# Minibinder design review: methionine–tRNA ligase

The target is the tRNA-binding domain of methionine–tRNA ligase from Chromohalobacter salexigens.

Target sequence: DFAKLDLRIVRIAKAEYVEGAKKLLKLTLDLGGETRTVFSGIRAVYAPEALEGRLTVMVANLAPRKMRFGVSEGMVLAAGDKEGGIYLLSPDNGAEPGQRVS

Starting binder sequence: SRAAREAIFDFIDRVLRAPGGEEAKEIARELARRLRAGEDLSPLETLNYVADISDAAMNSSGEEIQQSDVTRIFALLMQ

Co-folded model of the target and the binder:
């Protein structure tokens, strides 16, 4: 429709556990000239060291959301299954931070 | 779309039935009210609501909302 979602390839530059949040990781995302902080409910399946350096897909034009742990500036996309599995999306080789998914 | 609408109401239903999470429930009720009133929410506006609900639910010790619920709704909105 006339308001469109902005999907970007991003690199997970940093991933951190969040004290007091059992479900969240704090991710610092590189968009190729700017960074974003997001909080993502993927802690049950992903450790920070398995995430750092990976490319993934984010929704980059959501309104910032104030949480008690900080401000979340987007959303990382993940697939799931009935058993609680959580699967981030990865682009093919050659993709770079900042590229638009269209 | 009809599939996106059904997925959104299923998500709302799970939030409303969970123990705890009153902030998430308030947001979920507002989204439901607007959709039932026939308001034509854009995909972006809808996803902002779903993200707010998910974040609020994850701040509480209530029923677990998976990150993948948000992605599924996103995928349906893009159809």

All structures and changes in binding described here are predicted, not measured.

## 1. I65→D/M78→F

With the starting design as the baseline, I65→D/M78→F keeps predicted affinity about level. Binder loop residue 65 only grazes target K23 in either form, and residue 78 in helix 4 rests against target L5 as methionine or phenylalanine. The starting design remains the parent.

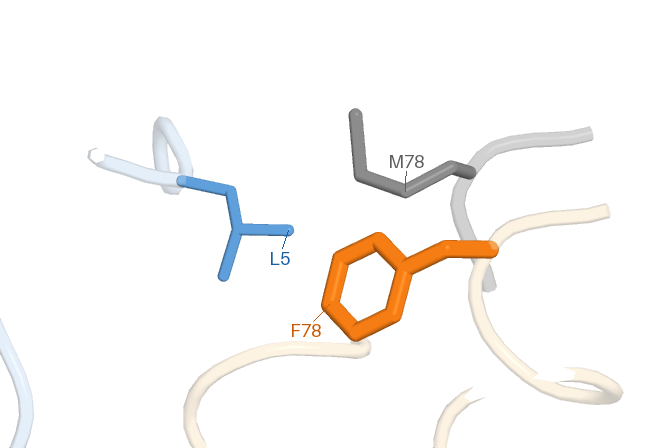
M78→F beside target L5, with the old side chain gray, the new one orange and the target blue. Here and below, any dashes link polar atoms that lie close in one sampled model; the text goes by what most predictions agree on, which may be fewer bonds.

## 2. M58→L/N59→Y

Summary for M58→L/N59→Y: a large predicted improvement. In helix 3, binder L58 keeps target L24 and trades G41 for K23. Binder N59 contacted target R68, whereas Y59 lies against target V18, G20, A21, L24 and F69. An aromatic ring plausibly suits this largely nonpolar patch, although neither mutation is tested alone. Both carry forward.

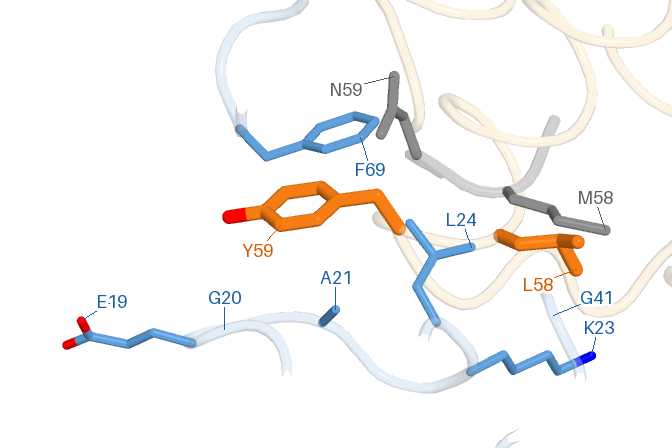
M58→L/N59→Y with target G20, A21, K23, L24 and F69.

## 3. E23→K/Y59→A

If E23→K/Y59→A is made, predicted binding is poorer. Binder E23 in helix 2 touches target M67 and R68 and hydrogen-bonds to the latter's backbone; lysine makes no lasting contact, perhaps through charge repulsion. Binder A59 gains a backbone hydrogen bond to target R68 but keeps only F69 from the tyrosine's patch. The parent stays.

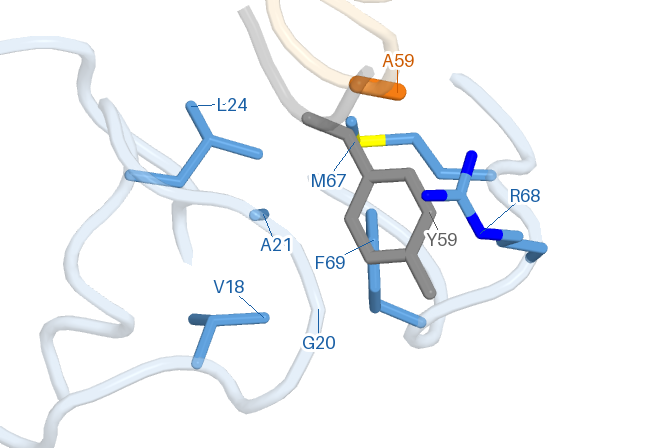
Y59→A with target V18, G20, A21, L24, R68 and F69.

## 4. E26→R/I27→Q/Q67→I

Applied to the parent, E26→R/I27→Q/Q67→I is predicted to be highly detrimental to binding. In helix 2, neither residue at 26 engages the target, and Q27 loses the isoleucine's contacts with target R65 and M67. In helix 4, binder I67 reaches target I42 and I86 but cannot replace the glutamine's hydrogen bond to the target G41 backbone, a possible cost. None is kept.

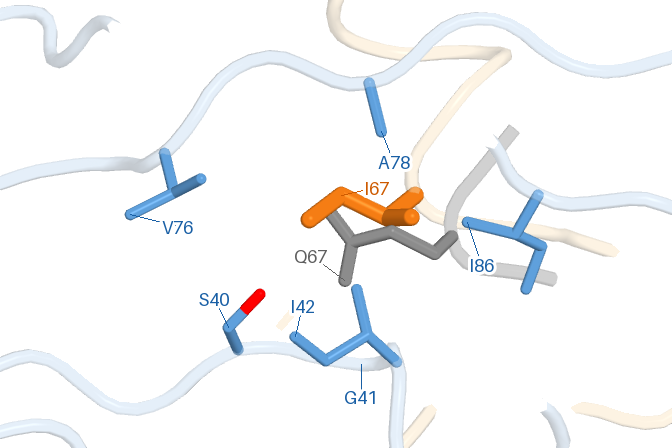
Q67→I with target G41, I42 and I86.

## 5. I27→V/D52→N

Introduced into the parent, I27→V/D52→N is a predicted setback for binding. The shorter binder V27 no longer reaches target R65 or M67. In helix 3, neutral N52 still touches target R65 but gives up the salt bridge to it and the contact with M67. Either mutation could be responsible, and both are dropped.

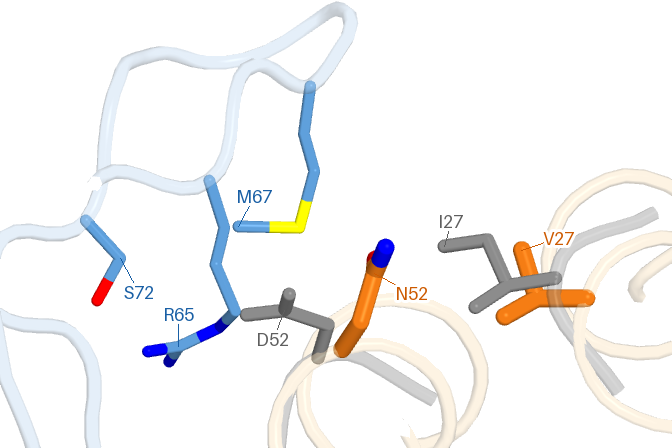
I27→V/D52→N with target R65 and M67.

## 6. D52→R/L58→W

D52→R/L58→W is a predicted loss for binding. Binder R52 puts a positive charge beside target R65, where aspartate formed a salt bridge. Binder W58 adds target S40 and G41 and a backbone hydrogen bond with K23. Repulsion or the ring's bulk may outweigh those additions. The parent is unchanged.

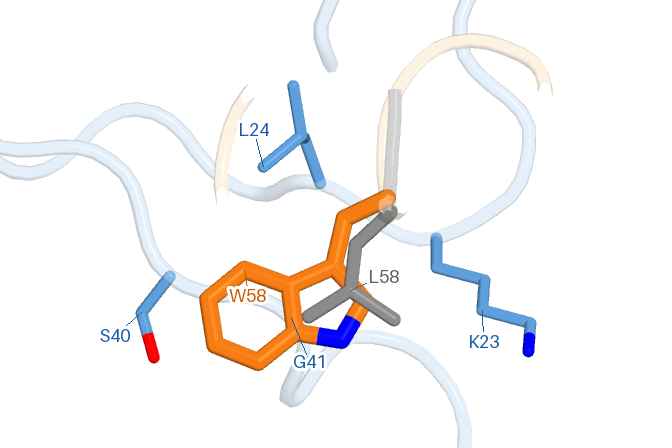
L58→W with target K23, L24, S40 and G41.

## 7. E23→L/D55→L/Q67→T

With the parent as the baseline, E23→L/D55→L/Q67→T sharply lowers predicted affinity. Binder L23 loses target M67 and R68. In helix 3, L55 still meets target F39 but cannot hydrogen-bond to S72. Binder T67 touches target G41 and I86 without bonding to the G41 backbone. Each mutation removes a hydrogen bond, so the cost may be shared. None carries forward.

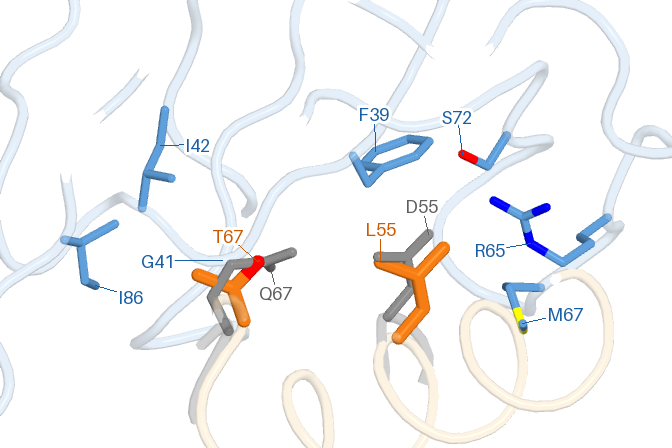
D55→L/Q67→T with target F39, G41, S72 and I86.

## 8. L47→M/N48→F

Summary for L47→M/N48→F: a predicted setback. In helix 3, binder M47 keeps target L5 but loses V59 and M75, suggesting that branched leucine fits this hydrophobic surface better. Binder F48 trades target L62 for R65 and forfeits the hydrogen bond to the target A63 backbone. The parent stands.

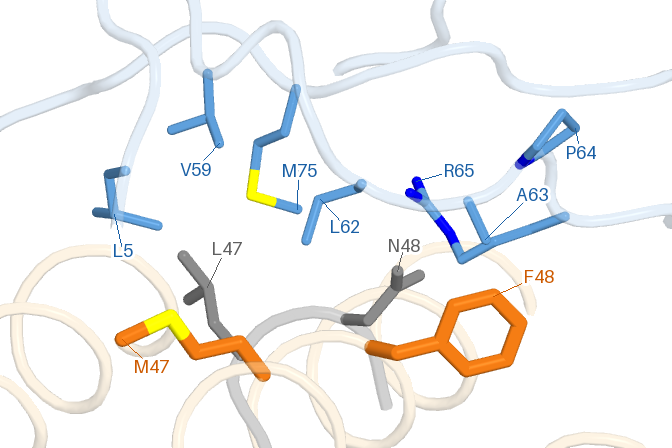
L47→M/N48→F with target L5, V59, L62, A63, R65 and M75.

## 9. Y49→F/Y59→I

If Y49→F/Y59→I is made, binding is expected to be much poorer. Binder Y49 in helix 3 only brushes target R65, so F49 has little contact to lose. Binder I59 meets target M67 and F69 but leaves V18, G20, A21 and L24. That lost coverage is the likelier cause, consistent with trial 3. Neither mutation is kept.

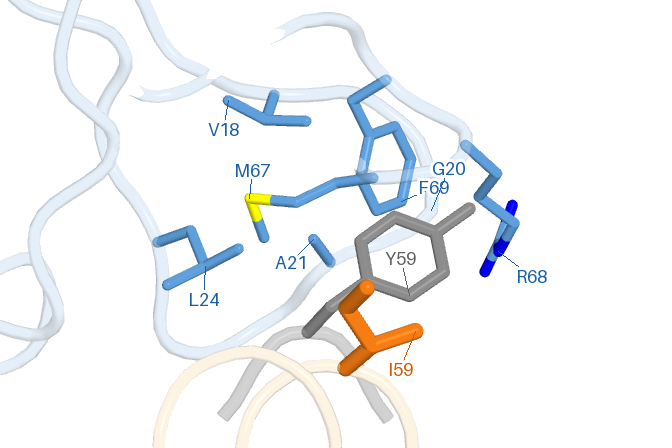
Y59→I with target V18, G20, A21, L24, M67 and F69.

## 10. S60→D/F74→A

Applied to the parent, S60→D/F74→A is predicted to benefit binding. At the end of helix 3, D60 forms a salt bridge with target R68, where serine had no stable partner. In helix 4, A74 gives up the phenylalanine's packing against target L5 and L77, only grazing L5. The new charge pair may outweigh that loss, or the smaller residue may let the binder settle differently. Both join the parent.

The contacts of binder E23 with target M67 and binder I27 with target R65 vanish here, as in several setbacks, so they appear dispensable.

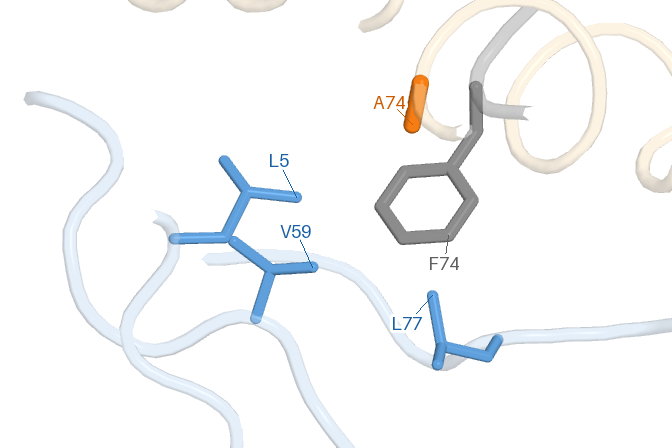
F74→A with target L5, V59 and L77.

## 11. D52→F/S61→G/G62→V

Introduced into the parent, D52→F/S61→G/G62→V is a predicted improvement for binding. The mutated residues keep their partners: target R65 and M67 for binder 52, and the target K22–K23 stretch for loop residues 61 and 62. Elsewhere, binder N48 gains a hydrogen bond to target R65, binder D55 meets target M67, and binder E63 forms a salt bridge with target K23. The benefit may be indirect, or the ring may cover the long target side chains better. All three carry forward.

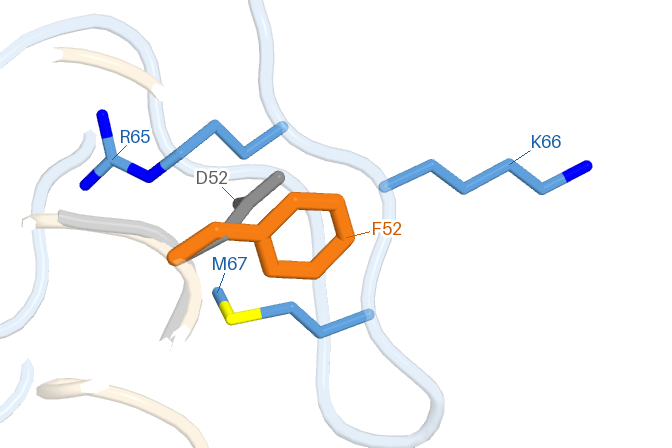
D52→F with target R65, K66 and M67.

## 12. N48→Y/T71→W

N48→Y/T71→W is a large predicted loss for binding. Binder Y48 loses target L62 and the hydrogen bond to R65. In helix 4, W71 keeps target L77 but loses A78, including the threonine's hydrogen bond to its backbone. Both sites seem to suit small polar side chains better than large rings. The parent stays.

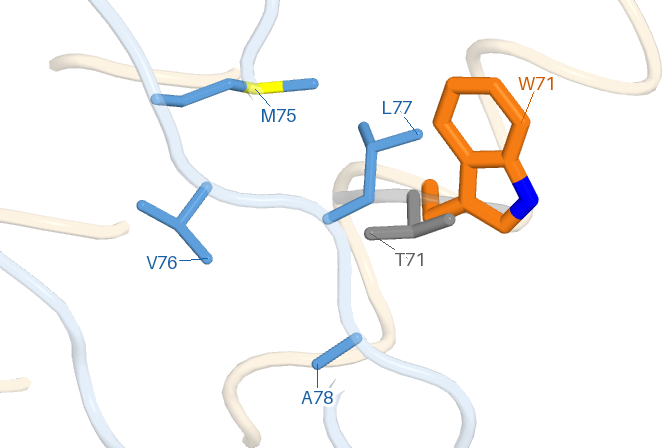
T71→W with target L77 and A78.

## 13. D55→W/S68→W

With the parent as the baseline, D55→W/S68→W greatly lowers computed affinity. Binder W55 spreads over target F39, M67, S72, G74 and M75 and bonds to the F39 backbone, but sacrifices the salt bridge with R65. In helix 4, W68 touches target G80 as well as A79. The lost charge pair or crowding may outweigh the wider contact. Both are dropped.

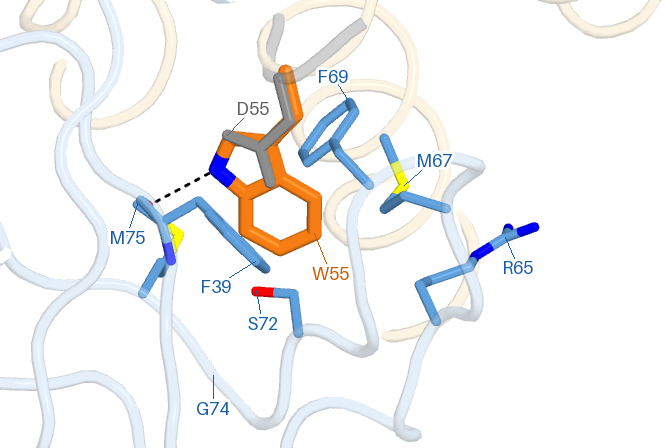
D55→W with target F39, R65, M67, S72, G74 and M75.

## 14. N48→D/L58→M/Y59→M

Summary for N48→D/L58→M/Y59→M: a predicted setback. Binder D48 hydrogen-bonds to the target A63 backbone instead of R65, and binder M58 adds target G41. Binder M59 picks up target M67 but loses G20, A21, L24 and the tyrosine's hydrogen bond to the target E19 backbone, again suggesting that the ring matters. None is kept.

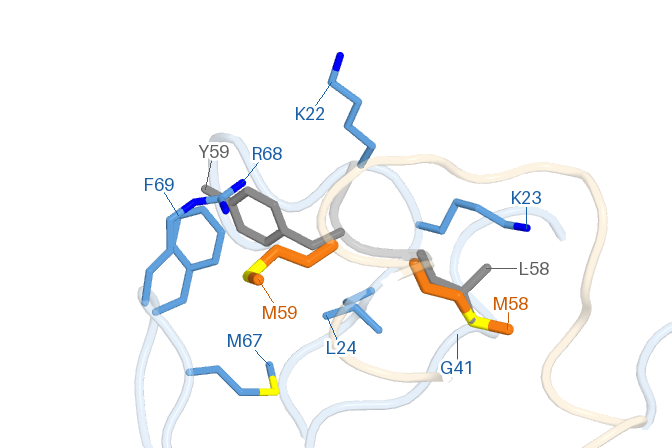
L58→M/Y59→M with target K23, L24, G41, M67, R68 and F69.

## 15. A56→M/S68→N

If A56→M/S68→N is made, binding is expected to be comparable. In helix 3, M56 lies against target M67 and F69, where alanine only skimmed F69. Binder N68 extends from target A79 to A78 and G80. The contacts do not show why these additions bring no gain, although binder E63 loses its salt bridge with target K23. The parent is retained.

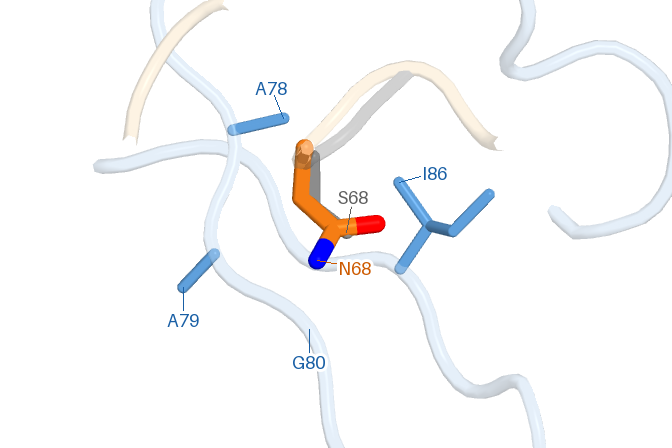
S68→N with target A78, A79 and G80.

## 16. A74→W/M78→F

Applied to the parent, A74→W/M78→F is predicted to be detrimental to binding. Binder W74 reaches target L5, L7 and L77, while binder F78 stays on target L5. Since M78→F was part of a neutral pair in trial 1, bulk at 74 is the likelier problem, though its contacts do not explain the loss. Neither carries forward.

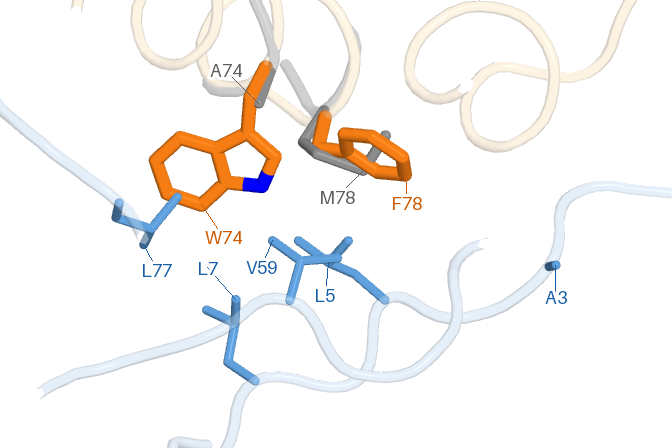
A74→W/M78→F with target L5, L7 and L77.

## Final design

The best design comes from trial 11 and is predicted to bind far better than the start. It carries D52→F/M58→L/N59→Y/S60→D/S61→G/G62→V/F74→A.

Final binder sequence: SRAAREAIFDFIDRVLRAPGGEEAKEIARELARRLRAGEDLSPLETLNYVAFISDAALYDGVEEIQQSDVTRIAALLMQ

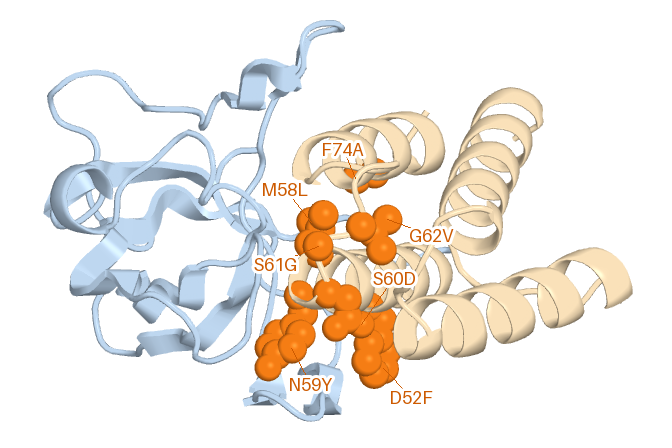
The final complex, with the target pale blue, the binder pale orange and side chains that differ from the start as orange spheres.

## What the target wants

The predictions favor an interface carried by binder helices 3 and 4. Because mutations always come in groups, preferences at single positions are inferences.

The most consistent preference is tyrosine at binder 59, covering target G20, A21, L24 and F69, with leucine beside it at 58. Hydrophobic packing also favors leucine at binder 47 and phenylalanine at 52. Aspartates at binder 55 and 60 pair with target R65 and R68. Polar binder residues N48, Q67 and T71 supply hydrogen bonds to target R65 and the backbones of G41 and A78, respectively. Binder 74 can stay small.

The predictions disfavor alanine, isoleucine or methionine at binder 59, positive charges at 23 or 52 near the target's arginines, and replacements that remove the polar bonds at 48, 55, 67 or 71. They also disfavor bulk added just to enlarge the interface: every variant with tryptophan at binder 55, 58, 68, 71 or 74 is predicted to bind less well than its parent.